Biochemist: The target is a cupredoxin-like domain protein from Rickettsieae: MVIKDHKFEPSEIHVHANKRIELIIENLDDSVEEFESRDLKREKIIPAHSTVKIMLPPLKQGSYKFFGEFNEETAQGVIIVE

The starting antibody Fv is: VH: DVQLQESGPSLVKPSQTLSLTCSVTGDSVTSDIWSWIRKFPGNRLEYMGYVSYSGSTEYNPSLKSRISITRDTSKNQYYLDLNSVTTEDTATYYCANDEMDYWGQGTLVTVSA VL: DIVLTQSPATLSVTPGNSVSLSCRASQSVQKNLHWYQQKSHESPRLLIKYADELQSGIPSRFRGRGRGTRFRLSINSVETEDFGMYFCQQNFELPDTFGGGTKLEIK

Structure prediction before any mutation:
Amino acid sequence: MVIKDHKFEPSEIHVHANKRIELIIENLDDSVEEFESRDLKREKIIPAHSTVKIMLPPLKQGSYKFFGEFNEETAQGVIIVE
Amino acid sequence: DVQLQESGPSLVKPSQTLSLTCSVTGDSVTSDIWSWIRKFPGNRLEYMGYVSYSGSTEYNPSLKSRISITRDTSKNQYYLDLNSVTTEDTATYYCANDEMDYWGQGTLVTVSA
Amino acid sequence: DIVLTQSPATLSVTPGNSVSLSCRASQSVQKNLHWYQQKSHESPRLLIKYADELQSGIPSRFRGRGRGTRFRLSINSVETEDFGMYFCQQNFELPDTFGGGTKLEIK
Repeated sequence: MVIKDHKFEPSEIHVHANKRIELIIENLDDSVEEFESRDLKREKIIPAHSTVKIMLPPLKQGSYKFFGEFNEETAQGVIIVE
Repeated sequence: DVQLQESGPSLVKPSQTLSLTCSVTGDSVTSDIWSWIRKFPGNRLEYMGYVSYSGSTEYNPSLKSRISITRDTSKNQYYLDLNSVTTEDTATYYCANDEMDYWGQGTLVTVSA
Repeated sequence: DIVLTQSPATLSVTPGNSVSLSCRASQSVQKNLHWYQQKSHESPRLLIKYADELQSGIPSRFRGRGRGTRFRLSINSVETEDFGMYFCQQNFELPDTFGGGTKLEIK
């Protein structure tokens, strides 16, 4: 997943239930972002022009929203666990 | 159906590197996250770390400077290297998948001069 | 690190009686708390996933419950094959951690 133009691309990610998820985020923008999700109880600062890894616990089936803390209106997404 | 088997030396001298192999059958080493866990005398379990689908690793911070987990997809194996061991590293070492519903039989490694 | 505290450390029981084992987490692990049995000279055996999901092939006398920071494993009518060590484990936050274990032994 990448951050470009203050958006997450892709904004919808499909993963398998009951498996640990390694979420790799590359920020292509000149500005800092923060991955944030209340559903996942995770937040991570992603410096400009950097790549970070966020480890998600095994998740039950469902939809788990996330957003960019510094650009909430444009940087939104969802993880679909199936 | 999935089977895991640890192999390696049972005796290692202090300051040397402990090296173990986990052989995986019934699944591909690239299709899961694969872990190392150890059990100390006195029944204390410690999660050591894993190698992921992509080959990236995460380690217990208590071991981060000494541990390396790698894999060989052609042999369907993954490995533990623990550097600079002391007698406190004496334990039974297990490999397991991420869900920990499949475990190896365990191998006792003794660190002794 | 999330500390898991199991109590009691040892539990003596006569076969046929029921027991309950406790696991407390130092912070919420939601439902990401799993229970294992380990008998002498064996590898750990997964009993319960996600606090209350009984695994295939595990007798129905085993039951898990809990959420957040407080979890219990119950064994109704203990059988002689149930004696051994029981561990809880969390995988909500890295590093995964295990409880110190409860030894279930014959009274």

Which site are we looking at?

Structural biologist: Target residues E22, K41, R42, K44, K53 and M55 in strands, and K19, R20, R38, P57 and P58 in loops. Antibody residues carry H: or L: for heavy or light chain, numbered sequentially along each; target residues have no prefix. Every structure and effect here comes from prediction, with no binding measured. The starting Fv, which has no reliable pose, is the template until a mutant betters it.

Biochemist: What happens with H:I33W and L:F92I?

Structural biologist: That mutant is expected to be a weaker binder. CDR-H1 gains a bulky ring and CDR-L3 loses one, but neither design docks convincingly, so contacts cannot say why.

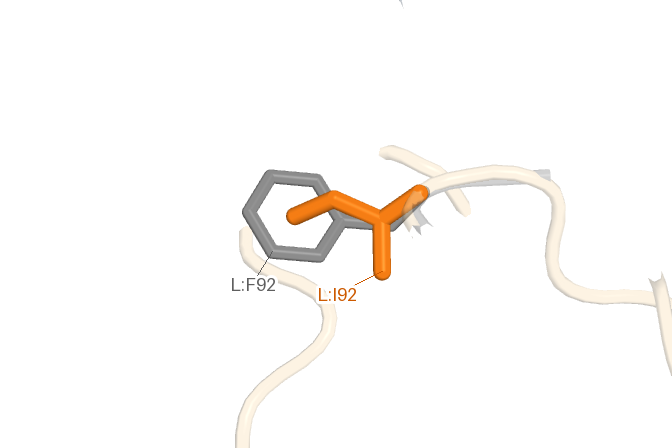
L:F92I, with no target residue near enough to draw; close-ups show old side chains in gray, new ones in orange and target residues in blue. Only one of the repeated predictions is pictured each time, with dashes for its possible hydrogen bonds; the text goes by what most predictions agree on, which may be fewer bonds.

Biochemist: And L:E93D alone?

Structural biologist: Expected binding is about the same. This CDR-L3 side chain shortens but keeps its charge, and the pose remains uncertain.

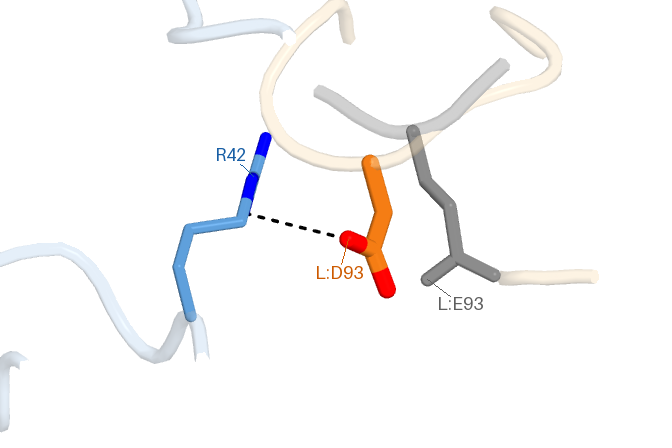
L:E93D with target R42.

Biochemist: How about L:Y50F, L:N91R and L:F92Q?

Structural biologist: A weaker binder is expected. CDR-L2 loses a hydroxyl, while CDR-L3 gains a positive charge and loses a ring. The charge may suit this basic site poorly, but no trustworthy pose supports that guess.

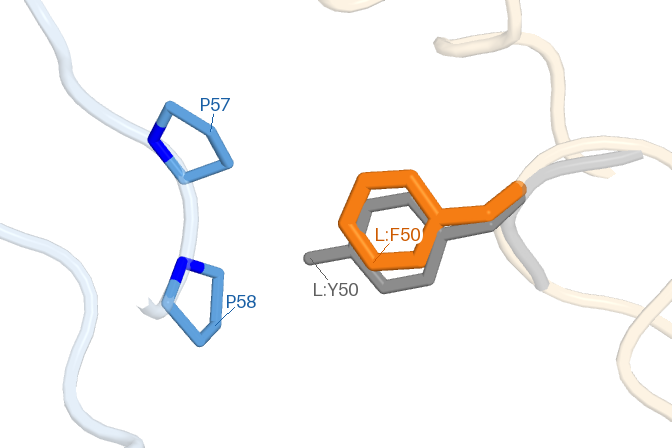
L:Y50F with target P57 and P58.

Biochemist: H:I33F with L:N32D and L:D96E?

Structural biologist: This is also expected to be a weaker binder. It adds a ring to CDR-H1 and an acid to CDR-L1, and lengthens an acid in CDR-L3. Docking stays unresolved, and no single edit can be blamed.

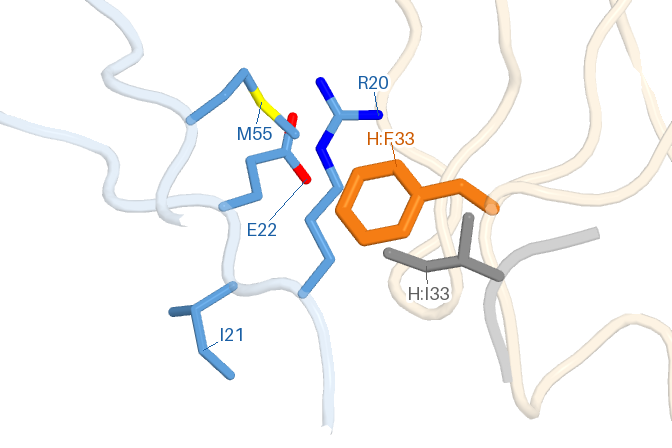
H:I33F with target R20, I21, E22 and M55.

Biochemist: What about L:Q30E, L:N32Q and L:D96E?

Structural biologist: Again the expectation is a weaker binder. An extra acid in CDR-L1 and slightly longer polar side chains yield no dependable contacts to interpret.

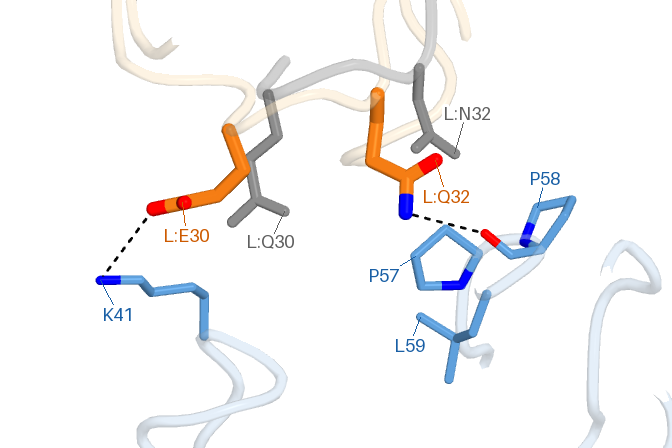
L:N32Q and L:Q30E with target K41, P57, P58 and L59.

Biochemist: And H:E58L, L:Y50T and L:F92S?

Structural biologist: They are expected to make a weaker binder. CDR-H2 loses an acid and two light-chain aromatics become small alcohols. With placement still unclear, the cause is unknown.

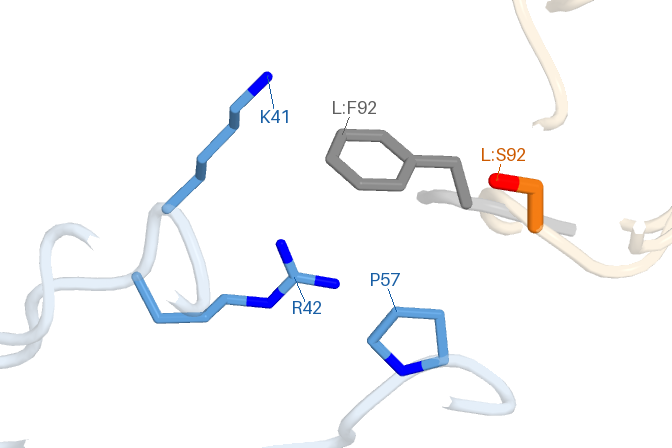
L:F92S with target K41, R42 and P57.

Biochemist: What do H:D98S, L:E53L and L:L94A do?

Structural biologist: We should expect a weaker binder. Removing acids from CDR-H3 and CDR-L2 may reduce attraction to the site, and CDR-L3 loses hydrophobic bulk, but there is no credible pose to check. The starting Fv remains the template.

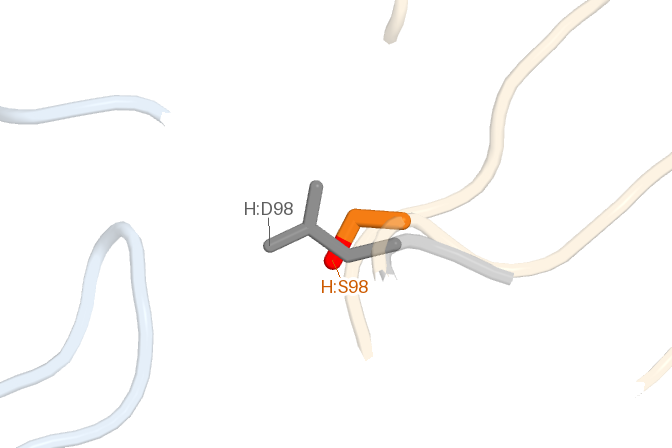
H:D98S, with no target residue near enough to draw.

Biochemist: How about L:Q30W, L:E93D and L:D96W?

Structural biologist: This mutant is expected to be a stronger binder, and becomes the template. A defined pose emerges: L:W30 in CDR-L1 rests against K41, L:D93 forms a salt bridge with K44, and L:W96 in CDR-L3 lies against R20 and M55. Tryptophan's broad ring suits methionine and the long side chains of lysine and arginine. L:E93D alone made no real difference, which suggests at least one tryptophan is needed.

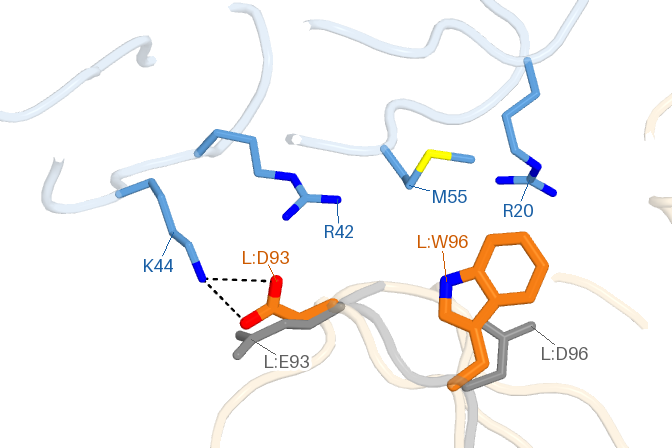
L:D96W and L:E93D with target R20, R42, K44 and M55.

Biochemist: What about H:Y50K and H:D98E?

Structural biologist: A far weaker binder is expected. In the template, H:Y50 in CDR-H2 hydrogen-bonds to E22 and K53 and presses against E22 and M55, while H:D98 in CDR-H3 touches and salt-bridges R20. The mutant no longer docks reliably. Lysine probably cannot replace the ring and hydroxyl, and glutamate may reach too far, but their effects are not separated.

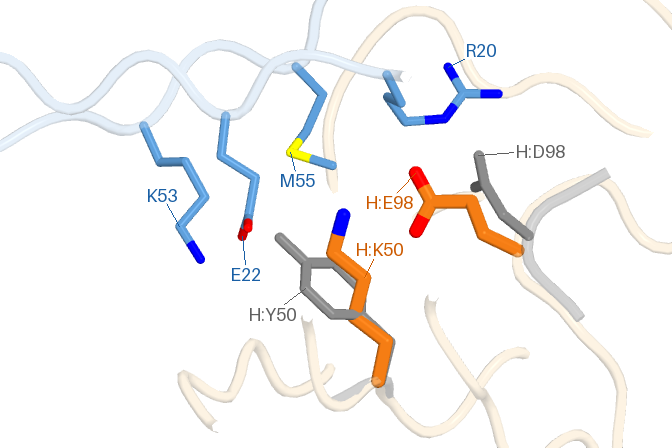
H:Y50K and H:D98E with target R20, E22, K53 and M55.

Biochemist: And L:K31D with L:F92Q?

Structural biologist: Together they are expected to give a stronger binder, and both enter the template. L:K31 in CDR-L1 had no lasting contact, whereas aspartate salt-bridges K41. L:F92 leaned on R42 and hydrogen-bonded to it through its own backbone; glutamine keeps the packing and hydrogen-bonds to R42 and the K41 backbone. The H:S31 backbone also gains a hydrogen bond to K19. Charge reversal and a polar amide both plausibly help.

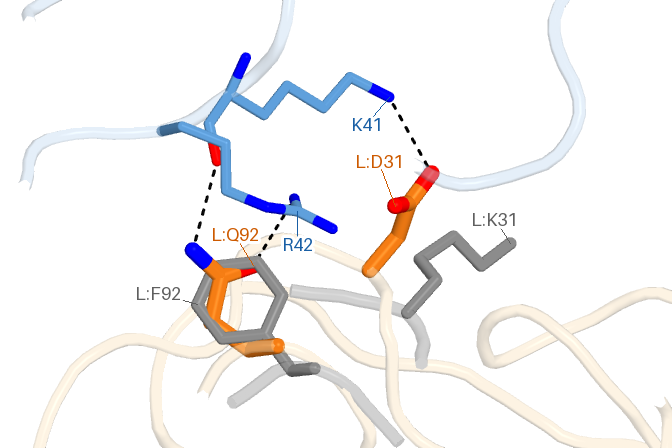
L:F92Q and L:K31D with target K41 and R42.

Biochemist: What does L:W96D, restoring the original residue, do?

Structural biologist: It is expected to make a much weaker binder. Aspartate salt-bridges R20 but gives up the ring's packing against R20 and M55, and the pose shifts. H:D32, H:S56 and H:D98 gain polar contacts, while H:S31 and H:Y53 let go of K19 and H:Y50 loses its hydrogen bond to K53. This lone edit suggests that filling the space matters more here than pairing charges.

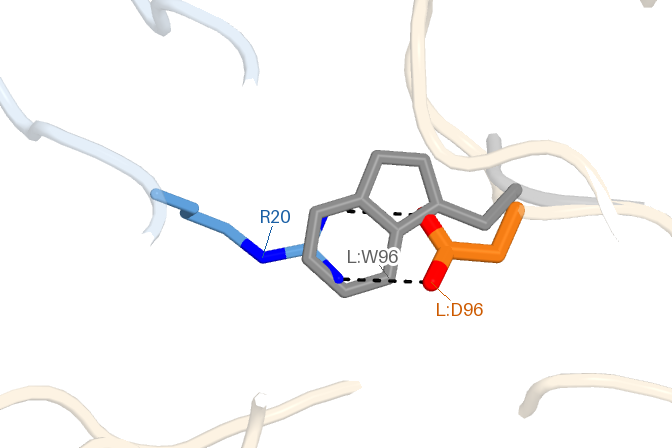
L:W96D with target R20.

Biochemist: And H:Y53N?

Structural biologist: Expect a far weaker binder. This CDR-H2 tyrosine lies along K19 and hydrogen-bonds to the R20 backbone; asparagine, presumably too short, holds neither. H:S56 gains a hydrogen bond to E22, but L:Y50 leaves P57 and L:Q92 loses its hydrogen bond to R42, so the disturbance reaches the light chain.

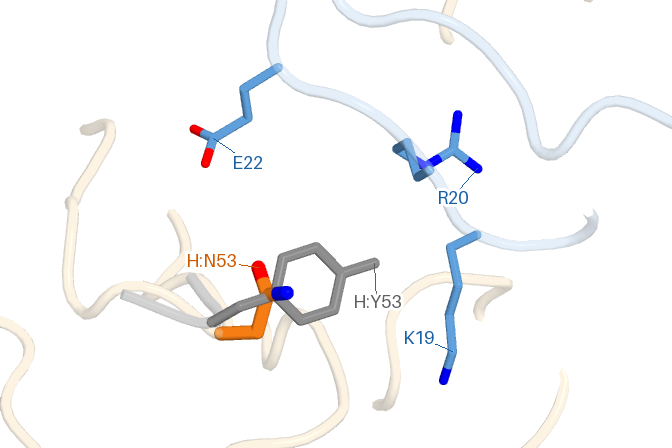
H:Y53N with target K19, R20 and E22.

Biochemist: How do L:Q92F and L:W96E fare?

Structural biologist: The pair is expected to be a much weaker binder. Phenylalanine still meets R42 but lacks glutamine's hydrogen bonds. Glutamate, like aspartate before, trades packing on R20 and M55 for a salt bridge to R20. H:T57 and L:N91 gain contacts, yet H:I33 and H:E99 disengage from R20, and H:Y50 from K53. Losing tryptophan could explain much of this, leaving position 92's share uncertain.

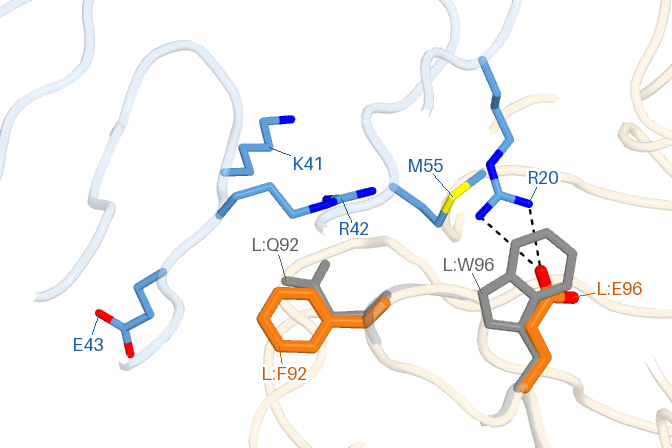
L:Q92F and L:W96E with target R20, K41, R42, E43 and M55.

Biochemist: What about L:N32D by itself?

Structural biologist: It is expected to be a stronger binder, and joins the template. This CDR-L1 asparagine only grazed R42; aspartate, nearly the same shape, forms a salt bridge with it. The edit appeared earlier in a losing combination, so its value may depend on its companions or an established pose.

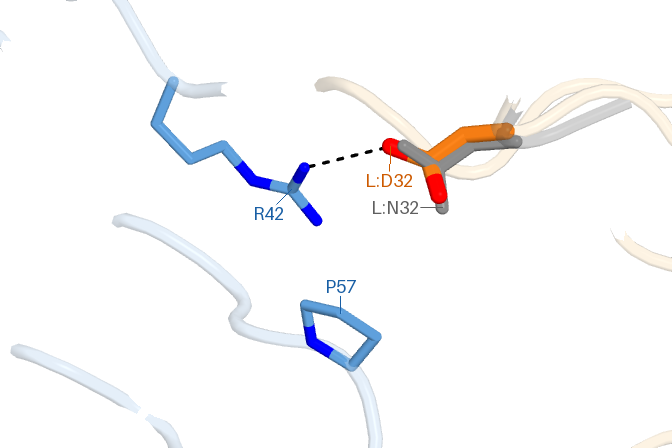
L:N32D with target R42 and P57.

Biochemist: And H:S52G, H:S56K and L:L94I?

Structural biologist: The expected result is a weaker binder. In CDR-H2, glycine removes the H:S52 hydrogen bond to E22, and lysine finds no steady partner where H:S56 brushed E22. In CDR-L3, L:L94 touched K53 and M55, but isoleucine, branching nearer the backbone, keeps only K53. Any of these could contribute.

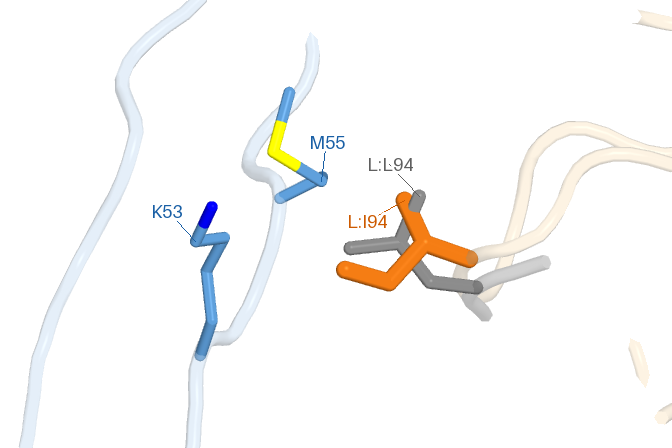
L:L94I with target K53 and M55.

Biochemist: What of H:Y53D, L:Q92Y and L:W96D?

Structural biologist: That mutant is expected to be a far weaker binder. H:D53 gives up tyrosine's hold on K19 and R20 and puts a negative charge near E22. L:Y92 still lies against R42, but swaps glutamine's hydrogen bonds for bonding to the E43 backbone. L:D96 holds nothing steadily, and H:I33 leaves R20, though H:S56 and L:N91 gain contacts. Removing either original ring was costly alone, so both losses probably count.

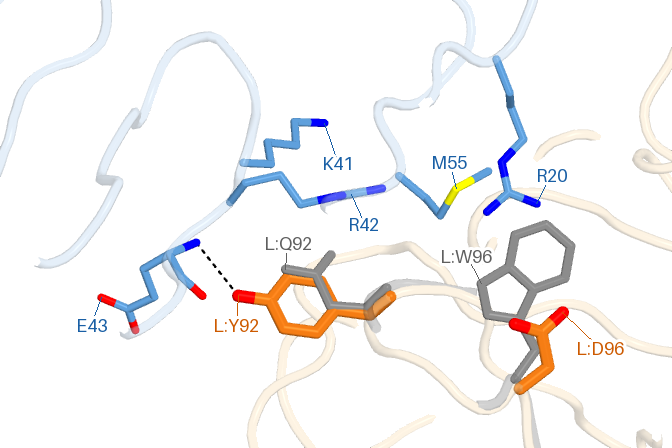
L:Q92Y and L:W96D with target R20, K41, R42, E43 and M55.

Biochemist: And L:Y50F alone?

Structural biologist: It is expected to be about as strong a binder as the template, which stays. Either ring sits against P57 from CDR-L2, so the hydroxyl appears dispensable.

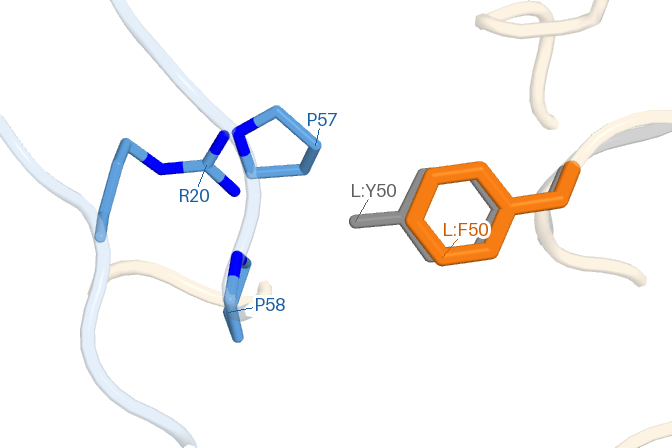
L:Y50F with target R20, P57 and P58.

Biochemist: How about H:D98G and L:P95T?

Structural biologist: A much weaker binder is expected. Glycine loses aspartate's salt bridge and hardly reaches R20. Neither residue at L:95 holds the target, though replacing proline may loosen CDR-L3. H:I33 and H:E99 pick up M55 and P58, but H:Y50 loses its packing on E22 and hydrogen bond to K53, and L:D93 parts from K44. Either edit could be responsible.

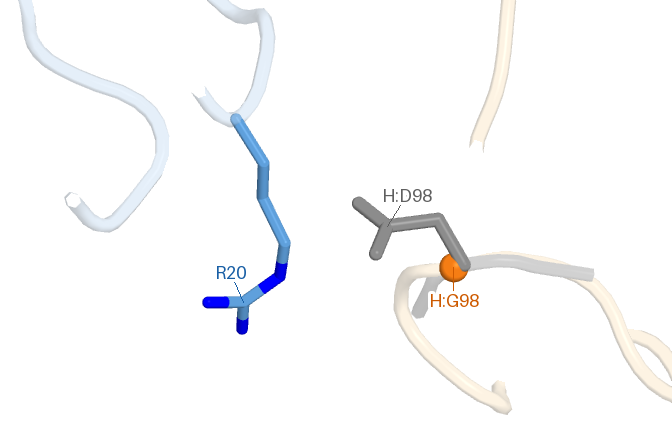
H:D98G with target R20.

Biochemist: Which design is best overall?

Structural biologist: The template carrying L:Q30W, L:K31D, L:N32D, L:F92Q, L:E93D and L:D96W, with its heavy chain unchanged. It has a confidently predicted interface and is expected to be a far stronger binder than the start.

Its sequence is: VH: DVQLQESGPSLVKPSQTLSLTCSVTGDSVTSDIWSWIRKFPGNRLEYMGYVSYSGSTEYNPSLKSRISITRDTSKNQYYLDLNSVTTEDTATYYCANDEMDYWGQGTLVTVSA VL: DIVLTQSPATLSVTPGNSVSLSCRASQSVWDDLHWYQQKSHESPRLLIKYADELQSGIPSRFRGRGRGTRFRLSINSVETEDFGMYFCQQNQDLPWTFGGGTKLEIK

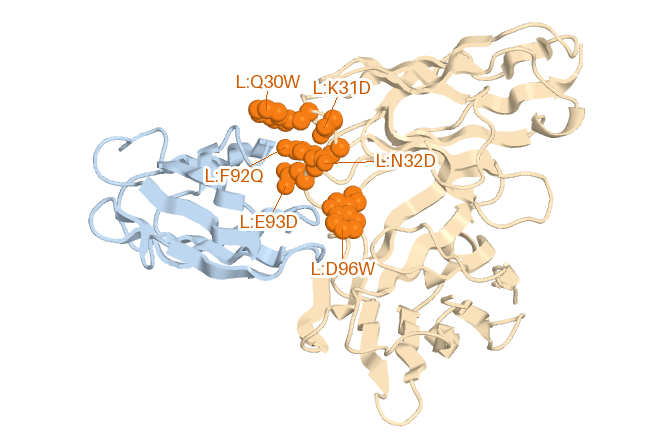
The final complex, with the target pale blue, the binder pale orange and side chains that differ from the start as orange spheres.

Biochemist: So what does this target want from a binder?

Structural biologist: The predictions favor aromatic packing combined with well-placed acids. Single edits give the clearest support to tryptophan at L:96 against R20 and M55, tyrosine at H:53 along K19, and aspartate at L:32 facing R42. At L:50, tyrosine or phenylalanine serves against P57.

Combined edits and modelled contacts also favor aspartates at L:31, L:93 and H:98 for K41, K44 and R20, and the H:E58 salt bridge to K53. L:W30 covers R38 and K41, L:L94 meets K53 and M55, and H:I33 touches R20. L:Q92 supplies hydrogen bonds at K41 and R42, as H:Y50 and H:S52 do at E22.

The predictions argue against shrinking the central aromatics, placing an acid near E22, or trading the L:96 ring for an acid, even one that salt-bridges R20.